The target was a synthetic protein described as a CTLA-4 binder.

Target sequence: SGSGNNLEEEVHKLLWELSEIYHHHDHEASHEALRRALEVLKQLLEHNNLEQAVTLVSIAVHVAVRVNDEHVIRELRHFLRRLLKQVKEHNNNKLALLVMSVKMQLDRT

Starting nanobody, numbered sequentially along the chain: QVQLQESGGGLVQAGGSLRLSCAASGNVDTIVATGWYRQAPGKEREFVAAIFFNGDTHYADSVKGRFTISRDNAKNTVYLQMNSLKPEDTAVYYCASNFGEYWGQGTQVTVSS

This is the structural model for those sequences.
């Protein structure tokens, strides 16, 4: 439980939920989970939890594109630009490559 | 461009164990997650397990406690250790990067009763 890890626990729960939605094609549940993911992603960036942001945004992109949630897609595109900037400010070149990979996957849609 | 090659499939009796391997090559620094999926005859492909670049893992309920996913970064290889195998685990097992962006060719696992 640790109070300083409540965000981490929420990330793990969302990763599982979005993965299940994606793999079982549960489109009706996806929009709510995506909106929760956007909220958690914002918190992750604010707390500089950049690796967890990459894990969560990667599955969120796949779900959002699958269900064609145009609002969430726009928000994710904006988030990825902010994430990339923050990752680069911390000189984490490996993580920057991962962020660019996710961004390219979204841009191909 | 990422290439994935599975290995380790075969015939095993119920209760037995197998270890599958998924070797990645090409632009491996773009892999956020690697997963295992399976497809039994007449059924849709289903998720089995995944491991993220940061070490987080996720499992389908049907395999929790029996299967373990792991990664060897030096070899760019992800493993699926399958214990306590059951006939319903019989399927072609596929590894995939980034939730299906790239797929391997599959390896057959057959569990006899």

All structures and effects on binding reported here came from computation rather than experiment.

## Position 32

We began with Val32Ile in the nanobody's CDR1, and predicted binding was essentially unchanged. Isoleucine kept valine's contacts with target Ser58 and Leu98 and also reached Val54. However, hydrogen bonds to target Ser101 and Gln105 disappeared elsewhere, perhaps offsetting the gain. The starting design remained our reference, the best design so far.

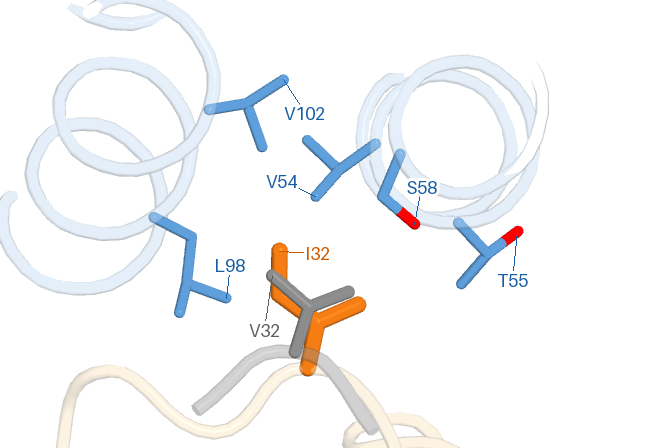
Val32Ile near target Val54, Ser58 and Leu98, with the old side chain gray, the new one orange and target residues blue. The close-ups each come from a single predicted structure, whose polar contacts are dashed; the text counts only contacts that most of the models share.

## Positions 32 and 53

Val32Lys + Phe53Leu was predicted to bind far worse. In the reference, Val32 and CDR2's Phe53 shared target Leu98, and the ring also covered Glu51, Val54, Thr55 and Leu95. The variant could not be placed reliably. A charge in this largely hydrophobic patch, the lost ring, or both could have been responsible.

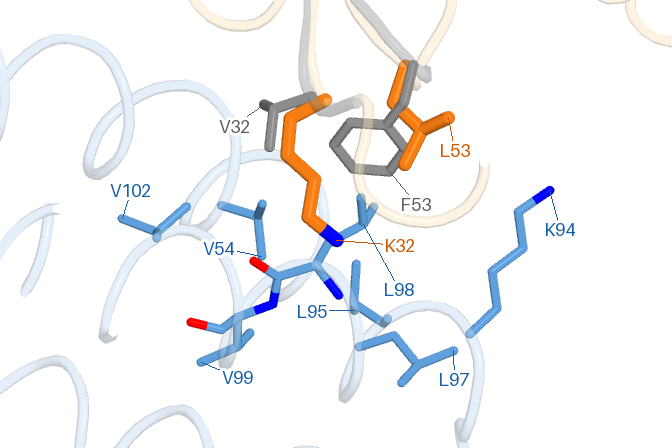
Val32Lys + Phe53Leu laid onto the reference pose, near target Val54, Leu95 and Leu98.

## Position 30

Thr30Gly, in CDR1, made no real difference to predicted affinity. Glycine gave up threonine's packing against target Ser101 but preserved the backbone hydrogen bond to it, suggesting that the side chain contributed little.

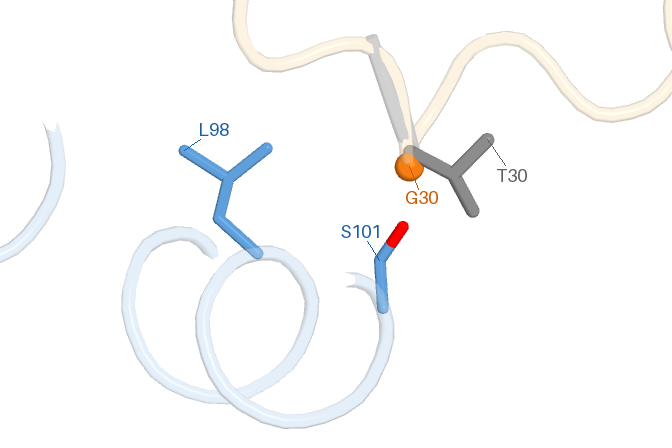
Thr30Gly beside target Leu98 and Ser101.

## Positions 53 and 101

Phe53Trp + Glu101Met underperformed badly in silico. Tryptophan stayed against target Glu51, Leu95 and Leu98 and hydrogen-bonded to Thr55, but lost Val54. In CDR3, methionine still touched target Gln105, though without glutamate's hydrogen bond to it or its salt bridge to Arg108. Either substitution could have been costly.

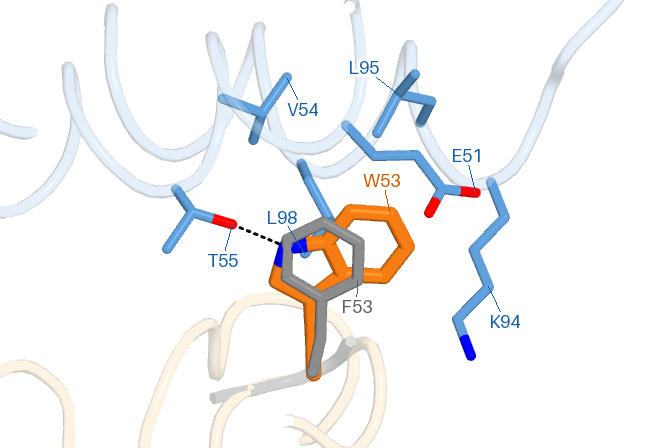
Phe53Trp near target Glu51, Val54, Thr55, Leu95 and Leu98.

## Position 31

With Ile31Val, predicted binding stayed about level. Both side chains only grazed target Leu98, so this CDR1 position seemed peripheral, and a little extra packing elsewhere brought no benefit.

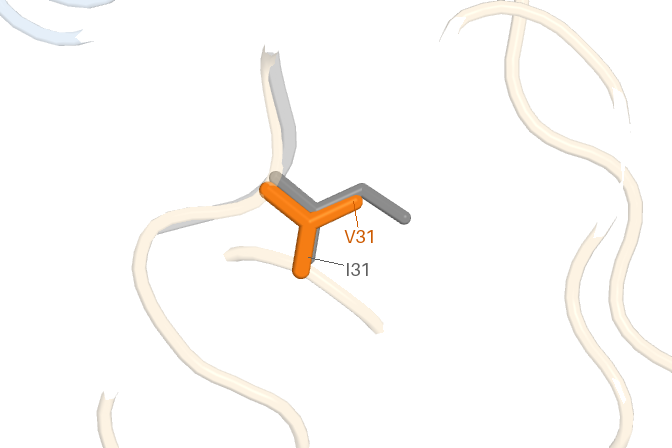
Ile31Val, with no target residue close enough to draw.

## Position 52

Phe52Leu, in CDR2, sharply reduced predicted binding. Leucine still met target Thr55, as phenylalanine had, but the surroundings shifted. The nanobody gained contacts with target Trp16 and His12 while losing some with Leu15, His23 and Ser101. The flat ring may have helped seat the whole binding face.

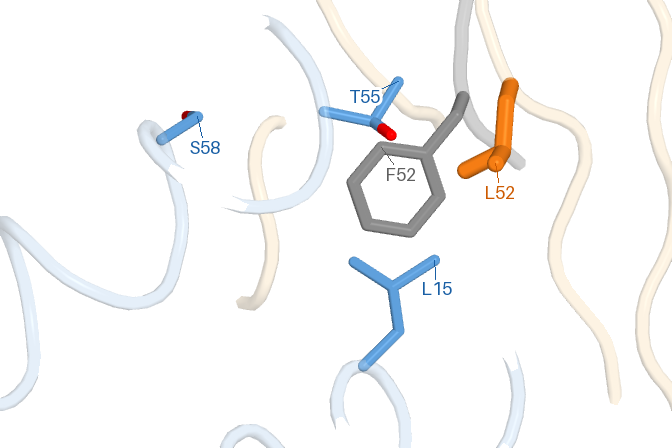
Phe52Leu near target Leu15, Thr55 and Ser58.

## Position 99

Predicted affinity was much lower for Phe99Thr. The CDR3 phenylalanine had nestled among target Tyr22, Ser58, Ile59 and His62. Threonine kept the backbone hydrogen bond to Tyr22 and added a hydrogen bond to His62, but its packing shrank to His62 alone. The polar gain apparently could not replace a ring filling that space.

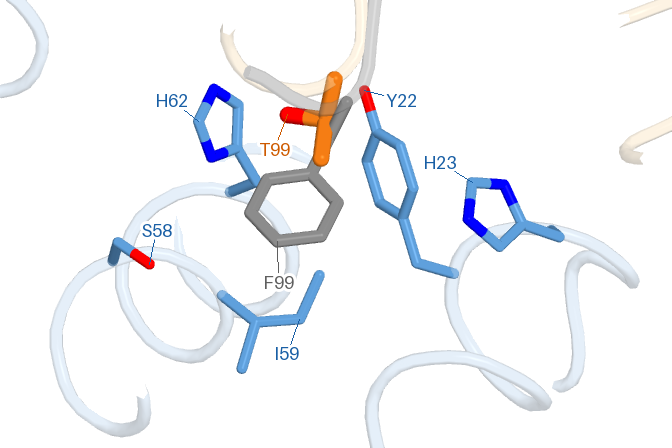
Phe99Thr among target Tyr22, Ser58, Ile59 and His62.

## Positions 30 and 54

Thr30Ser + Asn54Asp underperformed the reference in silico. Serine retained only the backbone bond to target Ser101. In CDR2, aspartate left target Glu51, where asparagine had rested, and hydrogen-bonded to Thr55. Since glycine had been tolerated at 30, repulsion between aspartate and Glu51 was a plausible cause, though it was not tested separately.

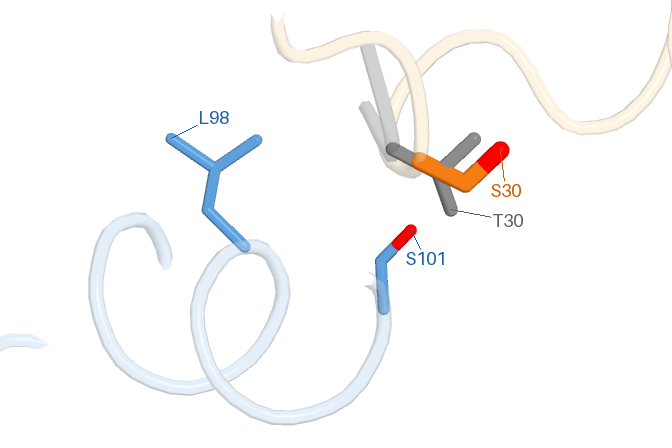
Thr30Ser beside target Leu98 and Ser101.

## Position 99 again

Phe99Lys was predicted to bind far worse. No dependable complex emerged, so the new contacts were unknown. A flexible, charged chain was presumably a poor substitute for the ring between target Tyr22, Ile59 and His62.

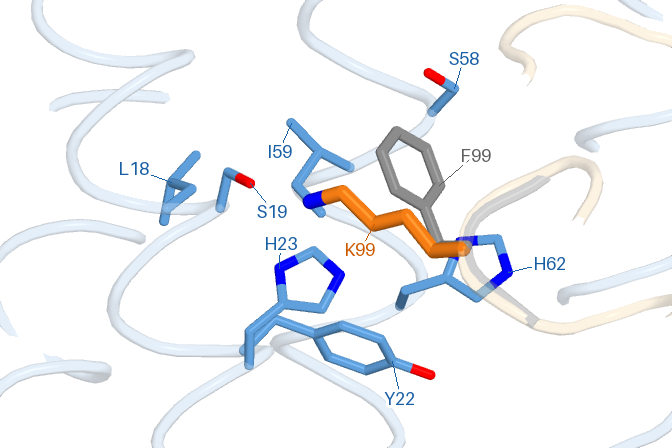
Phe99Lys laid onto the reference pose, near target Tyr22, Ile59 and His62.

## Position 34

Thr34Ile left predicted binding effectively unchanged. Neither residue at this CDR1 position touched the target consistently, so the added hydrophobic surface had no evident partner.

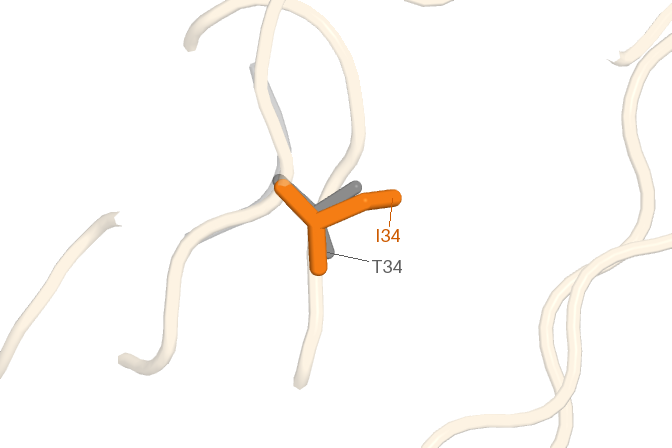
Thr34Ile, with no target residue near enough to show.

## Positions 32 and 58

Val32Ile + His58Leu outperformed the reference in silico. Isoleucine again reached target Val54. In CDR2, histidine had touched target Leu15, whereas leucine lay against both Leu15 and Trp16, a natural hydrophobic match. Nanobody Asp29 gained a salt bridge to target Lys94, while polar links to Ser101, Tyr22 and Arg108 were lost.

Because Val32Ile alone had been neutral, leucine probably supplied the gain, alone or in concert with isoleucine. Both were carried forward in the new reference.

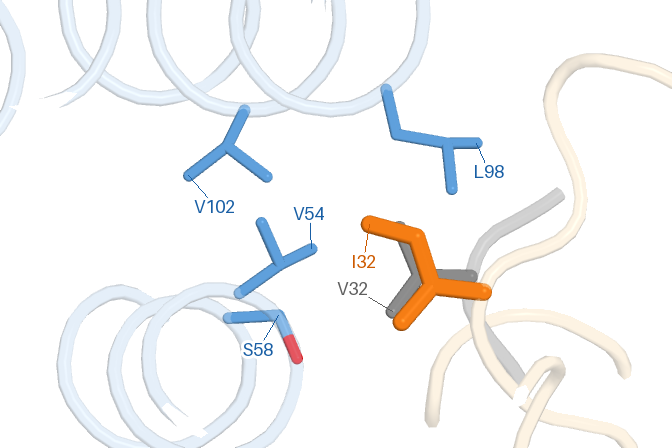
Val32Ile near target Val54, Ser58, Leu98 and Val102.

## Position 99 on the new background

Predicted binding fell steeply with Phe99Asn. Asparagine touched target Ile59 and His62 but lost the ring's packing with Tyr22 and Ser58. The backbone bond to Tyr22 and the salt bridge to target Arg108 both returned, yet did not compensate. As with threonine and lysine, a polar side chain seemed unable to do the ring's job.

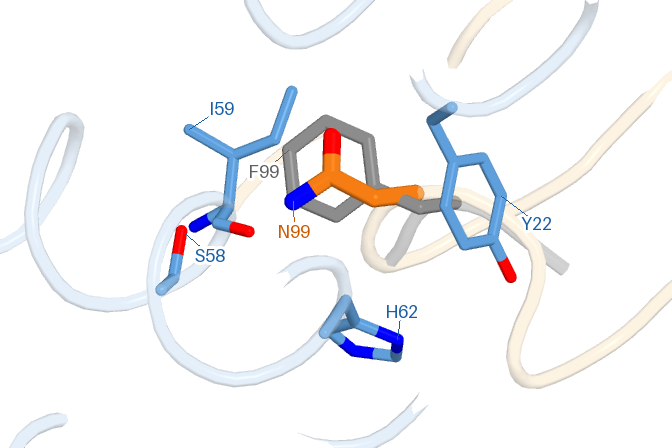
Phe99Asn among target Tyr22, Ser58, Ile59 and His62.

## Position 29

Asp29Tyr, in CDR1, performed about as well as the reference in silico. The salt bridge to target Lys94 vanished, and tyrosine merely brushed Leu98. That charge pair therefore appeared dispensable, as salt bridges exposed to water often are.

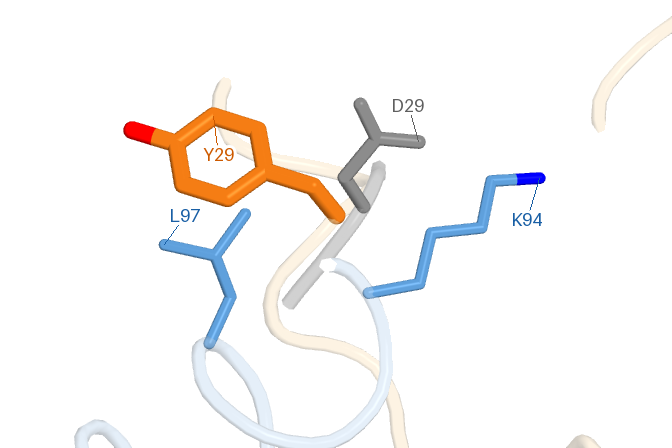
Asp29Tyr near target Lys94 and Leu97.

## Position 57

Thr57Trp, in CDR2, raised predicted affinity. Old and new side chains alike made only glancing contact with target His12, while neighboring nanobody Asp56 gained contact with target Leu15. The larger residue may have adjusted the loop, although the contacts did not fully explain the gain. This variant became the reference.

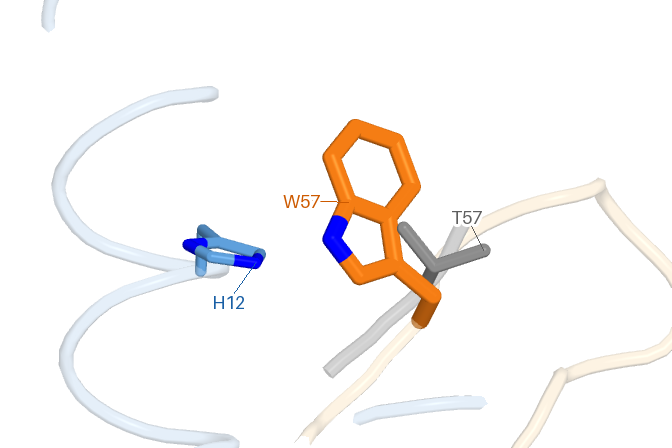
Thr57Trp beside target His12.

## Positions 31 and 58

For Ile31Val + Leu58Tyr, predicted affinity was far lower. Residue 31 still only skimmed target Leu98. Tyrosine kept target Trp16 and hydrogen-bonded to Ser19, but lost Leu15, as did nanobody Asp56. Given the earlier tolerance of Ile31Val, the likelier cause was the longer, more polar tyrosine giving up that hydrophobic contact.

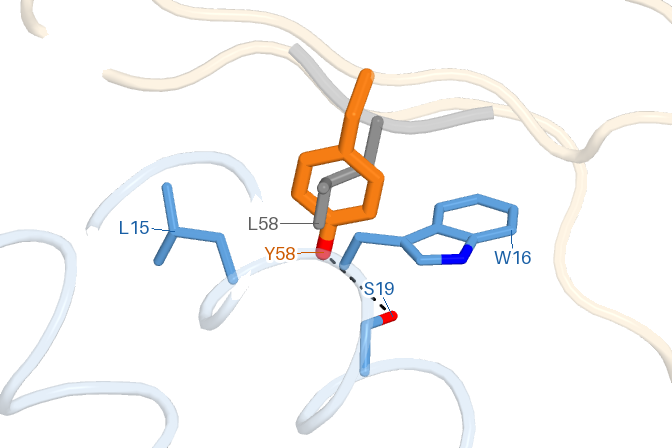
Leu58Tyr near target Leu15, Trp16 and Ser19.

## Position 30 revisited

On this background, Thr30Gly produced no appreciable change in predicted binding. Threonine had been only loosely against target Leu98 and Ser101, and glycine restored the backbone bond to Ser101. Even with contacts gained and lost nearby, the side chain again looked optional.

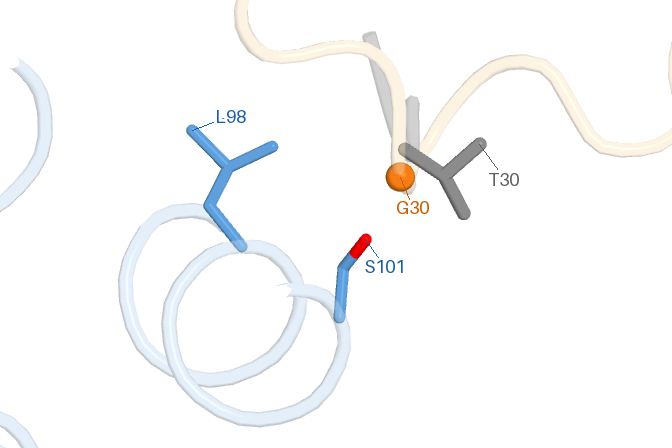
Thr30Gly next to target Leu98 and Ser101.

## Position 34 revisited

Thr34Ile was predicted to bind much like the reference. The position still had no lasting target contact, and a renewed hydrogen bond from nanobody Glu101 to target Gln105 brought no clear advantage.

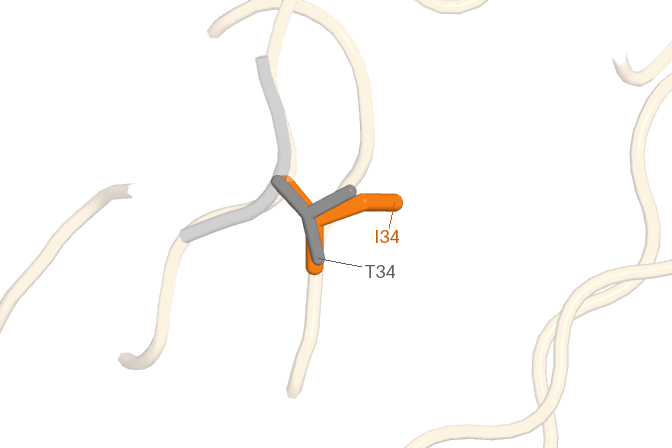
Thr34Ile, with no target residue within drawing range.

## Positions 52 and 54

Phe52Tyr + Asn54Ala greatly reduced predicted binding. Tyrosine kept phenylalanine's partners, target Leu15 and Thr55, and alanine stayed against Glu51, while nanobody Ile32 lost target Val54. These modest shifts did not account for the drop. Burying a hydroxyl or removing asparagine's amide might have been costly, but the effects could not be separated.

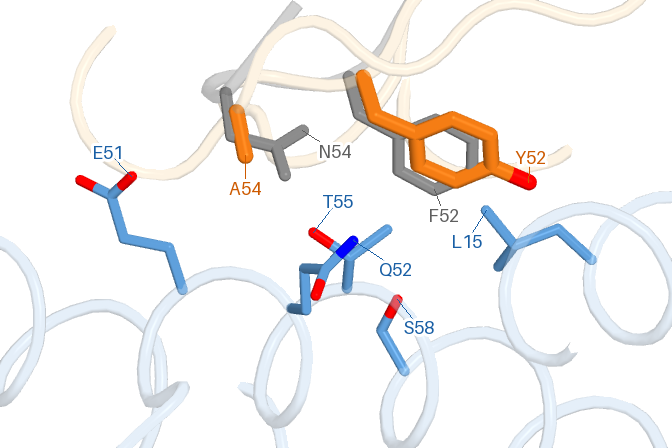
Phe52Tyr + Asn54Ala near target Leu15, Glu51 and Thr55.

## Position 33

Ala33Arg, in CDR1, improved predicted binding. Alanine had made no consistent contact, and arginine only just reached target His23, so the benefit may have been indirect. Nanobody Thr30 and Asn54 gained hydrogen bonds to target Ser101 and Thr55, respectively, and Ile32 traded target Val54 for Val102. A contact with target Leu15 and a backbone bond to His62 were lost. The substitution was kept.

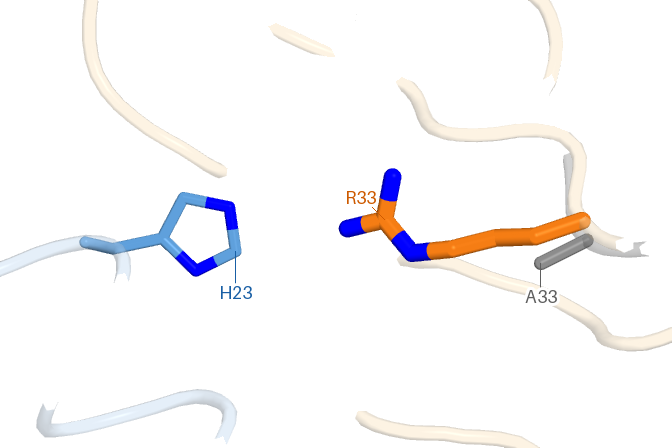
Ala33Arg near target His23.

## What the predictions favored

The best design combined Val32Ile + Ala33Arg + Thr57Trp + His58Leu. It had a confidently modelled interface and was predicted to bind far better than the start.

Final sequence: QVQLQESGGGLVQAGGSLRLSCAASGNVDTIIRTGWYRQAPGKEREFVAAIFFNGDWLYADSVKGRFTISRDNAKNTVYLQMNSLKPEDTAVYYCASNFGEYWGQGTQVTVSS

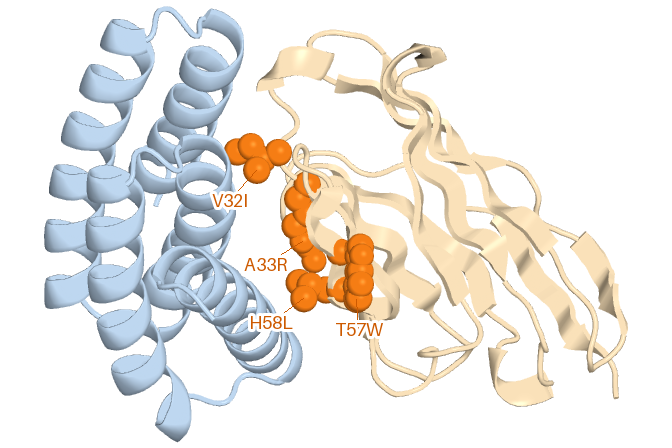
The final complex, with the target pale blue, the nanobody pale orange and side chains differing from the start as orange spheres.

Against this helical target, the predictions favored hydrophobic side chains of the right shape. The clearest needs were phenylalanine at nanobody position 99, among target Tyr22, Ser58, Ile59 and His62, and phenylalanine at 52, against Thr55. Valine or isoleucine at 32 and phenylalanine at 53 suited the patch around target Leu98, while leucine at 58 suited Leu15 and Trp16.

Around that core, the predictions favored tryptophan at 57, which finally rested against target His12, and arginine at 33, both for less certain reasons. Asn54 and the unvaried framework residues Tyr37 and Phe47, which met target His23, looked worth retaining. Nanobody positions 29, 30, 31 and 34 tolerated the single substitutions tried.

The predictions argued against polar or charged residues at 99 and leucine at 52. Evidence from paired substitutions also cautioned against lysine at 32, tyrosine at 52 or 58, and replacing Phe53 or Asn54. Above all, trading hydrophobic packing for a new hydrogen bond repeatedly went with weaker predicted binding.